Fitting an antibody Fv to a DUF7674 domain-containing protein

The site on this DUF7674 domain-containing protein mixed acidic side chains with aromatic and aliphatic ones, mostly on helices. A binder had to cover nonpolar surface among charges that are costly to remove from water. All structures and binding effects described here were computed rather than measured.

Target sequence: MTEHELNAILMDAFPELKEELTLYMEEDGDGMDTGCFLTHEDVLHPFIDQAFKDEDQQILKRVGAYVERLLNLNDEYAENVAIVGIVEWIALDRPPLASLIPFGPKAQAAISEYRAEGNAQ

Starting Fv: VH: DVQLQESGPSLVKPSQTLSLTCSVTGDSLEDEMLSWIRKFPGNRLEYMGYVAWDGEIFYNPSLKSRISITRDTSKNQYYLDLNSVTTEDTATYYCANGRSPYWGQGTLVTVSA VL: DIVLTQSPATLSVTPGNSVSLSCRASQSIYKAVHWYQQKSHESPRLLIKYTKALLSGIPSRFSGSGSGTDFTLSINSVETEDFGMYFCQQRLIIPYTFGGGTKLEIK

Modelled complex:
Amino acid sequence: MTEHELNAILMDAFPELKEELTLYMEEDGDGMDTGCFLTHEDVLHPFIDQAFKDEDQQILKRVGAYVERLLNLNDEYAENVAIVGIVEWIALDRPPLASLIPFGPKAQAAISEYRAEGNAQ
Amino acid sequence: DVQLQESGPSLVKPSQTLSLTCSVTGDSLEDEMLSWIRKFPGNRLEYMGYVAWDGEIFYNPSLKSRISITRDTSKNQYYLDLNSVTTEDTATYYCANGRSPYWGQGTLVTVSA
Amino acid sequence: DIVLTQSPATLSVTPGNSVSLSCRASQSIYKAVHWYQQKSHESPRLLIKYTKALLSGIPSRFSGSGSGTDFTLSINSVETEDFGMYFCQQRLIIPYTFGGGTKLEIK
Repeated sequence: MTEHELNAILMDAFPELKEELTLYMEEDGDGMDTGCFLTHEDVLHPFIDQAFKDEDQQILKRVGAYVERLLNLNDEYAENVAIVGIVEWIALDRPPLASLIPFGPKAQAAISEYRAEGNAQ
Repeated sequence: DVQLQESGPSLVKPSQTLSLTCSVTGDSLEDEMLSWIRKFPGNRLEYMGYVAWDGEIFYNPSLKSRISITRDTSKNQYYLDLNSVTTEDTATYYCANGRSPYWGQGTLVTVSA
Repeated sequence: DIVLTQSPATLSVTPGNSVSLSCRASQSIYKAVHWYQQKSHESPRLLIKYTKALLSGIPSRFSGSGSGTDFTLSINSVETEDFGMYFCQQRLIIPYTFGGGTKLEIK
């Protein structure tokens, strides 16, 4: 899948981020082809952090569904965006979020590998 | 701003354990991961491992039998132990905090008889 | 482990000229590359994350590009403060391996 296709999935999953993503992509200069590790790290992560601070369980539920949606695309790039861009961040830097986000079975397996000190994903 | 400072002995004898401390200060609102990286003579960098906020650990397989990374949350300090050192472990050792990391100043450890 | 090969090993440049530094990965890492600068007697400094995004405080004369296995750090109009070592790092698969570095030196 391309950056454009994955960023479109991000915008579909989180419509409230469309304006901020558009501004980010204009500053980046590549528009919808902006690297997906960047759109997820610089736009989605602060949104998740704020949802955690606000105790907004609806958003946290949508995060879990979004991660599982990416993993179910059966696409290597989408999988890496989900794992490196979201799951790894939560597992290493935000473990309280790991217990609050209702992750699907593929994401749970990935989190369990980090906690068991397994090989990198 | 986050500041990191490595400390420990500058000279270690072969077969001993190299023990370093990373002290983290500043405006950290989150328990981010802490990584250890070393730079050998000749500018080769090696990622040694990390400890996460909850104590989860990764060790580079090249070091796994010799390395231990721990932390003391009450002191905001992180520790590196490297057992059975040889002269090949002579390097500058850095700690680094976060995924887009801030690095400490580094500390040179020489392993020599 | 993913191997990162940086070239050239040394790059001599007159201040004011532009340069490009290469980093090649042994397998696709998509855009998961970071670039560091290390000046003499200093710690490494992250310049660019994920191929393209400059960290706060990094001069706009630095830029990054690439995807897959081939990545480039460019410095437009090199300044004397830019001389030192430059390292790429892959951030896709732990252990997060580094390239061997490029030394940027005055011509």

Numbering ran sequentially along each chain, and residues without a heavy-chain or light-chain label belong to the target. Each variant was built on and compared with the working design, the best one so far.

The first variant combined heavy-chain Y59->M and R99->M with light-chain L92->Q. Heavy-chain Y59 had no stable contact, whereas heavy-chain R99, in CDR-H3, formed salt bridges with E41 and E88 and lay against W89 and D93. Light-chain L92 touched N80. The prediction was for far worse binding. No reliable complex emerged, plausibly because methionine could not pair with the acids.

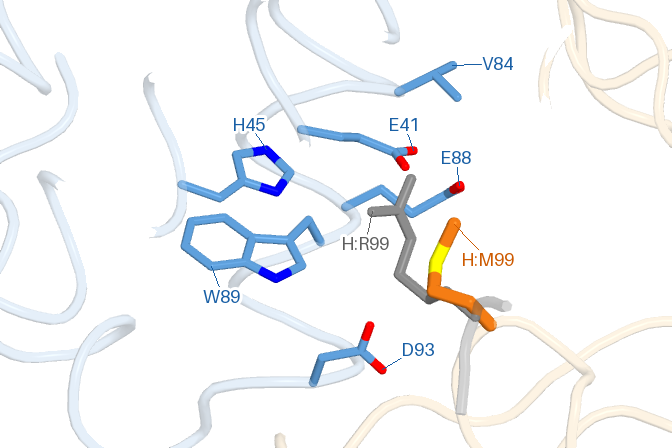
Heavy-chain R99->M near E41, E88 and D93, with the old side chain gray, the new one orange and target residues blue. The close-ups each come from a single predicted structure, whose polar contacts are dashed; some don't hold up in repeat predictions, and the text doesn't count them.

Heavy-chain I57->H, at a position without lasting contact, accompanied light-chain A32->G, K49->Y and A53->W. Light-chain A32 had touched F37 and light-chain A53 had touched L38, while the framework lysine paired with E41 and D42. In this variant, modelled binding was far weaker, and the Fv could not be placed reliably. Lost charge pairing or crowding near L38 may have been responsible.

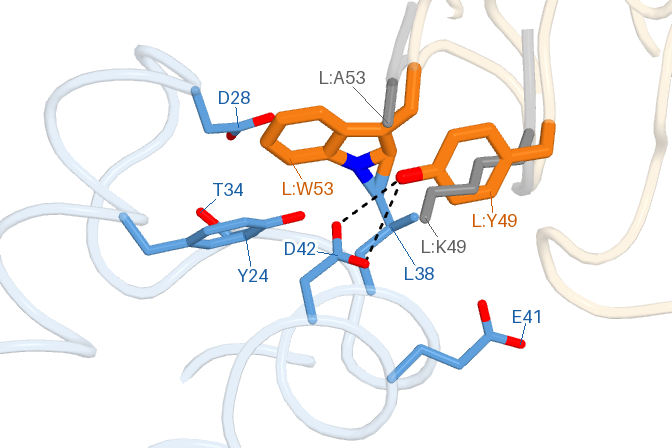
Light-chain K49->Y and A53->W near L38, E41 and D42.

Heavy-chain Y50->I, A52->G and R99->G, with light-chain Y30->N, replaced CDR-H2 residues resting on target L92, the acid-bound arginine and a CDR-L1 ring against Y77. Given these mutations, the model expected greatly diminished binding. It found no dependable arrangement, perhaps because the smaller side chains surrendered both packing and charge.

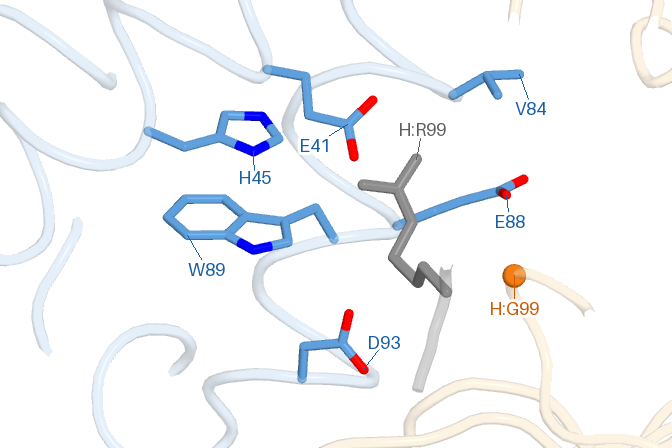
Heavy-chain R99->G near E41, E88 and W89.

Heavy-chain Y50->V, F58->G and R99->V came with light-chain Y50->N. The heavy-chain residues had respectively contacted target L92, grazed E117 and G118, and bridged the acids. The light-chain tyrosine had covered F37 and L38 and hydrogen-bonded to E41. The predicted hold was far looser. The complex was poorly defined, possibly reflecting the loss of aromatic surface along with the arginine.

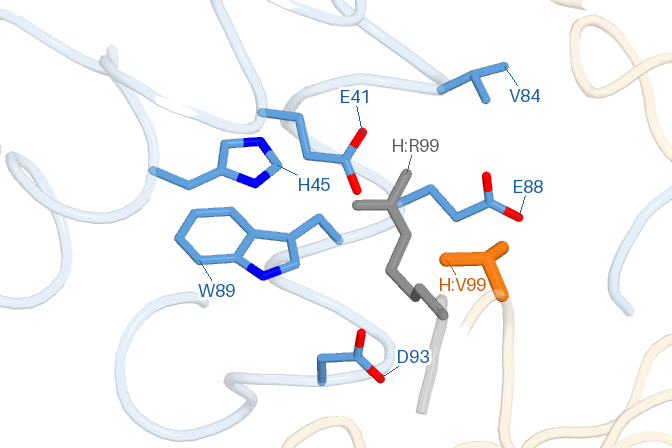
Heavy-chain R99->V near E41, E88 and D93.

Heavy-chain Y59->F and S100->D were joined by light-chain L92->M and Y96->F. Of the heavy-chain pair, only the serine had even brushed the target, at E41. In CDR-L3, the leucine had touched N80 and the tyrosine had hydrogen-bonded to E88. The computed effect was to reduce binding sharply. The methionine reached F37, E76 and N80, but light-chain F96 traded the hydrogen bond for contact with V84, and heavy-chain D100 sat near E41. Repulsion and the lost bond probably outweighed the added packing.

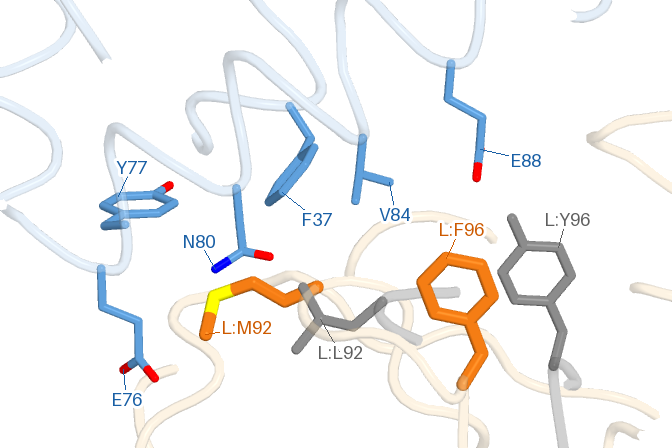
Light-chain L92->M and Y96->F near F37, N80, V84 and E88.

Still on the starting Fv, heavy-chain M33->A, F58->Y and P101->R were combined with light-chain A53->G. The CDR-H1 methionine had rested on target L92, the phenylalanine had grazed G118, the proline had no regular partner, and the light-chain alanine had touched L38. The prediction came out better, and this became the working design. Heavy-chain A33 formed a backbone-to-backbone hydrogen bond with target L92, and heavy-chain Y58 settled against G118. Heavy-chain Y50 gained a hydrogen bond to Y114 and heavy-chain R99 a salt bridge to D93, while the new arginine found no partner. The smaller alanine may have allowed closer seating, although no mutation was tested alone.

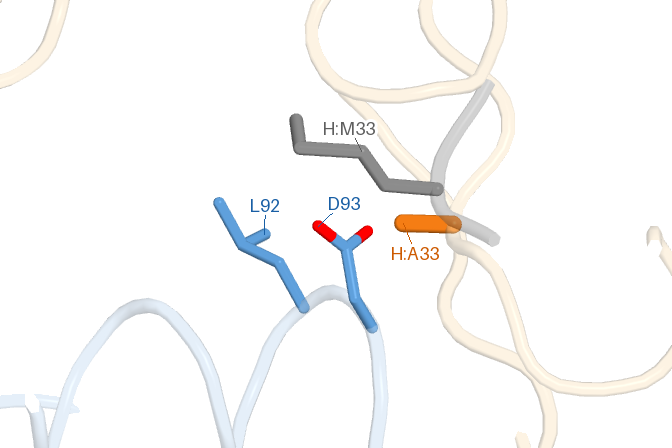
Heavy-chain M33->A beside target L92 and D93.

Heavy-chain D31->F and E56->L came with light-chain Y30->H. The aspartate had skimmed target L92 through P95, the glutamate had bonded to R115 and N119, and the tyrosine had hydrogen-bonded to E76 beside Y77. Modelled binding was weaker than in the working design. The phenylalanine reached P96 and the histidine bonded to N80, but these gains apparently did not repay the lost bonds to R115 and, elsewhere, Y114.

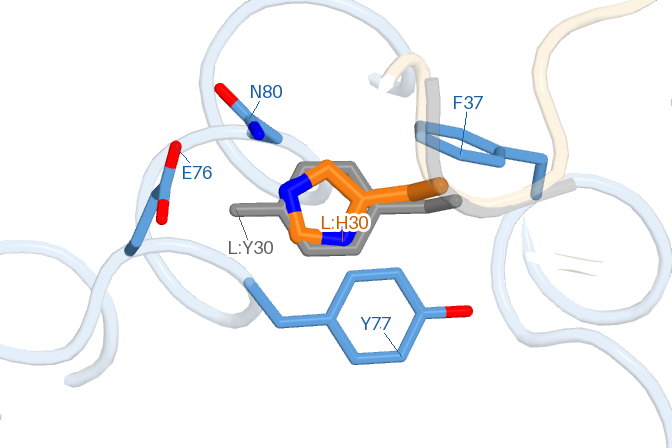
Light-chain Y30->H near E76, Y77 and N80.

Heavy-chain A52->I and R99->F accompanied light-chain Y50->M and L92->T. The alanine had lightly touched target L92, the arginine had paired with E41 and D93, the tyrosine had covered F37 and L38, and the leucine had met N80. From these changes the model expected much diminished binding. No trustworthy complex resulted, consistent with another loss of charge pairing and light-chain packing.

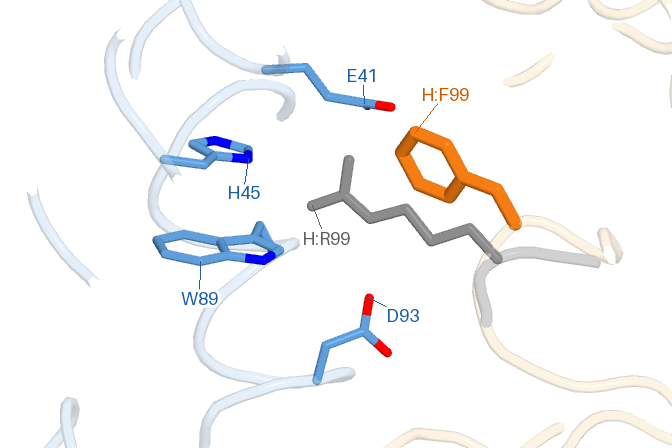
Heavy-chain R99->F, overlaid on the earlier design's pose, near E41, W89 and D93.

Heavy-chain D31->N and W53->H were tried with light-chain Y30->F. The aspartate had lain loosely near D93, the tryptophan against P95 and P96, and the tyrosine against Y77 with a bond to E76. The predicted hold was tighter, and all three mutations were kept. Light-chain F30 spread across E76, Y77 and N80, whereas the asparagine stayed peripheral and the histidine made no lasting contact. Removing a negative charge near D93 may have helped, but the contacts did not clearly explain the gain.

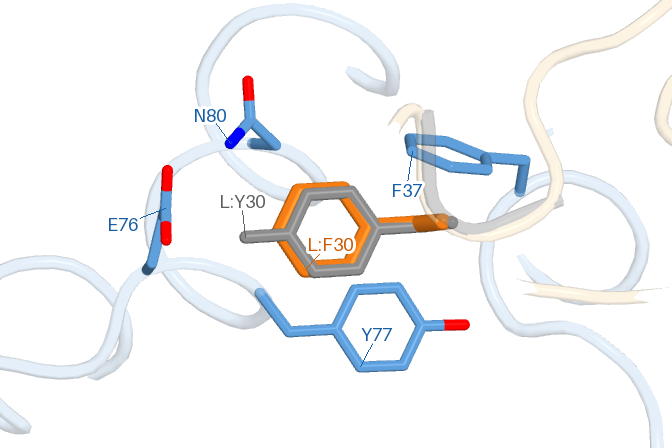
Light-chain Y30->F near E76, Y77 and N80.

Heavy-chain A52->D and light-chain F30->D and I94->L replaced an alanine grazing A91 and target L92, the newly installed phenylalanine, and an unengaged isoleucine. The computed effect was to reduce binding. Heavy-chain D52 paired with R115, light-chain D30 hydrogen-bonded to N80, and the leucine met Y114 and R115, while heavy-chain E32 and D54 lost their packing on D93 and P95. Placing a charge near nonpolar target L92 may have been costly, though the cause remained unclear.

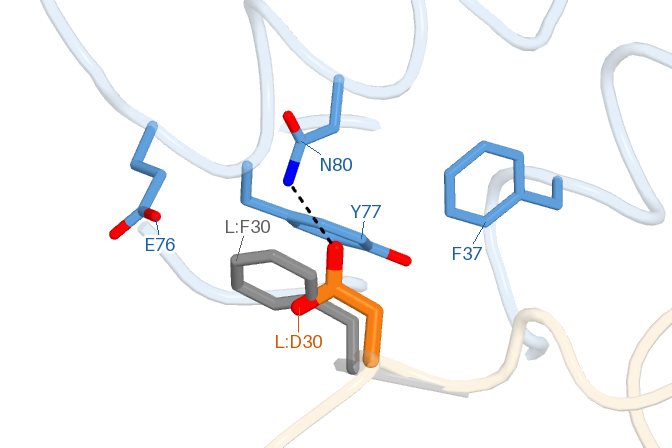
Light-chain F30->D near E76, Y77 and N80.

Heavy-chain D54->V and light-chain G53->Y and I93->V altered an aspartate against P95, a glycine just reaching L38 and an isoleucine without a partner. The prediction was far worse, with no settled binding geometry. As with the earlier tryptophan, a large ring at light-chain position 53 may not have fitted.

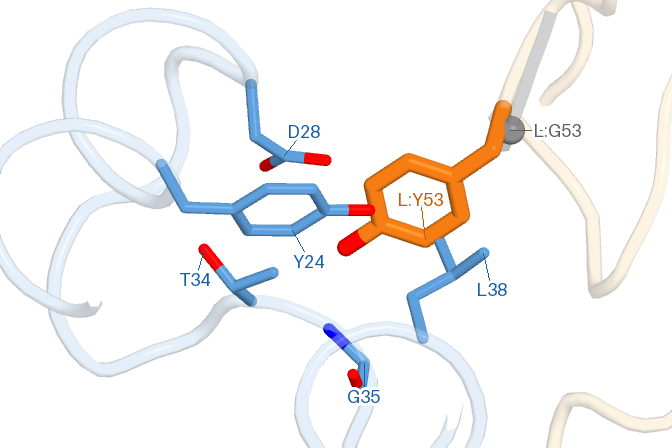
Light-chain G53->Y, overlaid on the earlier design's pose, near T34, G35 and L38.

Heavy-chain E56->D and R99->H, with light-chain G53->E, changed the partner of R115, the partner of E41 and D93, and the glycine beside L38. In this variant, modelled binding was far weaker, and the Fv's placement was uncertain. Histidine, shorter and mostly neutral, probably could not replace arginine, and the added glutamate faced an already acidic region.

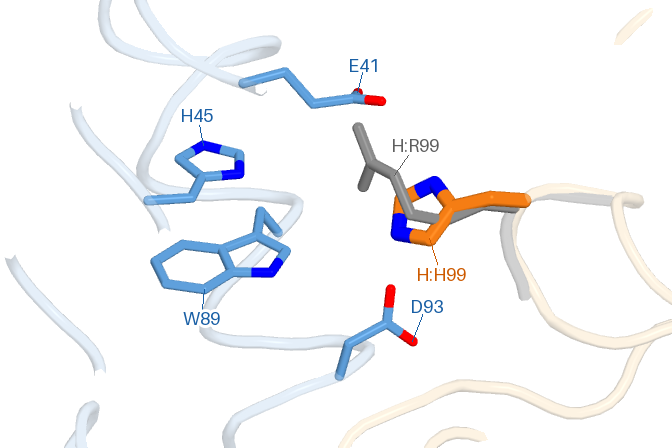
Heavy-chain R99->H, overlaid on the earlier design's pose, near E41, W89 and D93.

Heavy-chain E56->G came with light-chain F30->D and A32->V. The glutamate had paired with R115, the phenylalanine had covered E76, Y77 and N80, and the alanine had touched F37. Given these mutations, the model expected improved binding, and the variant became the working design. The valine contacted both F37 and V84, and light-chain D30 lay against F37 and Y77 while bonding to N80. Light-chain Y50 regained its bond to E41. Closer packing around F37 plausibly outweighed the lost R115 salt bridge. Because the same aspartate had appeared in a losing variant, its own contribution was uncertain.

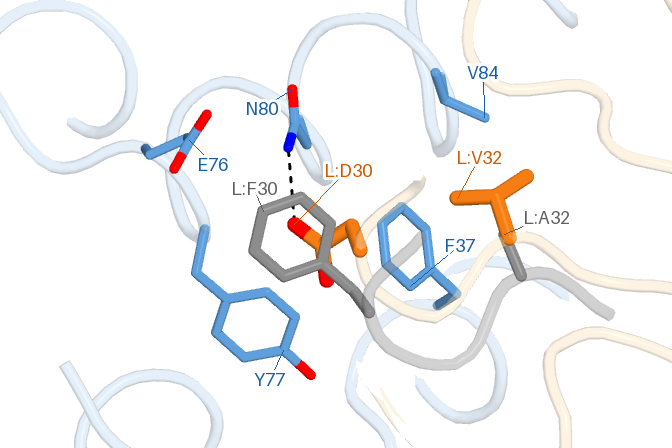
Light-chain F30->D and A32->V near F37, Y77, N80 and V84.

Heavy-chain R99->F accompanied light-chain D30->Y, K52->N and I94->V. The arginine had bridged E41, E88 and D93, the aspartate had bonded to N80, the lysine had paired with target D30, and the isoleucine had touched Y114. The predicted hold was looser. The phenylalanine lay against E88, W89 and D93, and the tyrosine bonded to E76, but the salt bridges and the isoleucine's packing disappeared. A ring could thus occupy the arginine's place, but apparently without replacing its electrostatic role.

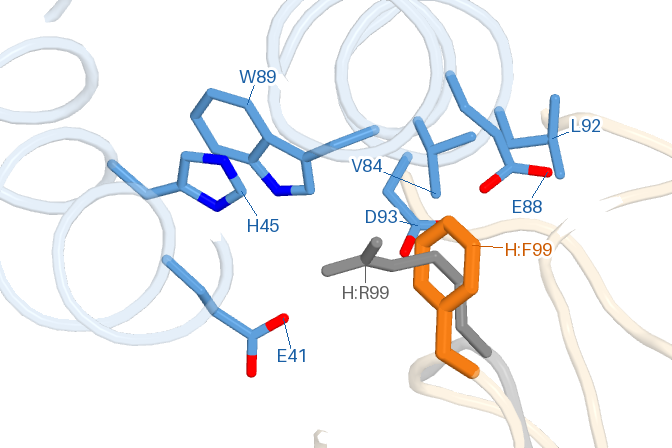
Heavy-chain R99->F near E41, E88, W89 and D93.

The best design overall, predicted to bind far better than the start, carried heavy-chain D31->N, M33->A, W53->H, E56->G, F58->Y and P101->R, with light-chain Y30->D, A32->V and A53->G.

Final Fv: VH: DVQLQESGPSLVKPSQTLSLTCSVTGDSLENEALSWIRKFPGNRLEYMGYVAHDGGIYYNPSLKSRISITRDTSKNQYYLDLNSVTTEDTATYYCANGRSRYWGQGTLVTVSA VL: DIVLTQSPATLSVTPGNSVSLSCRASQSIDKVVHWYQQKSHESPRLLIKYTKGLLSGIPSRFSGSGSGTDFTLSINSVETEDFGMYFCQQRLIIPYTFGGGTKLEIK

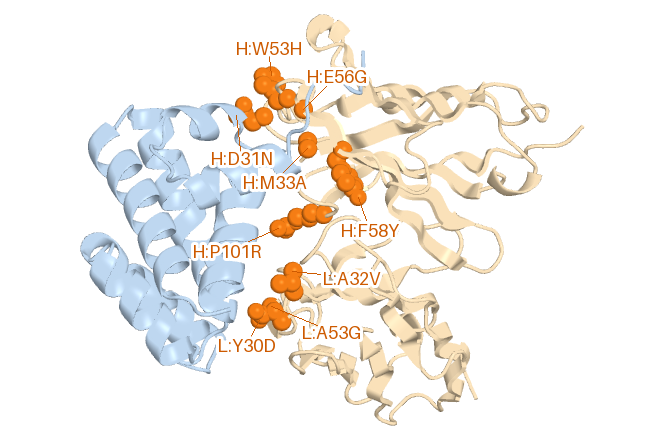
The final complex, with the target pale blue, the binder pale orange and side chains differing from the start as orange spheres.

The predictions favored positive charge facing the target's acids: heavy-chain R99 among E41, E88 and D93, light-chain K49 beside E41 and D42, and light-chain K52 beside target D30. They also favored light-chain Y50 and Y96 as hydrogen-bond partners for E41 and E88. The nonpolar patches were best served by light-chain V32 against F37 and V84, and by small heavy-chain A33 and aromatic heavy-chain Y50 against target L92. Light-chain position 30 accepted either a ring or aspartate. Although grouped mutations left individual effects uncertain, the predictions argued against replacing heavy-chain R99, putting an acid next to E41, or placing a large side chain at light-chain position 53.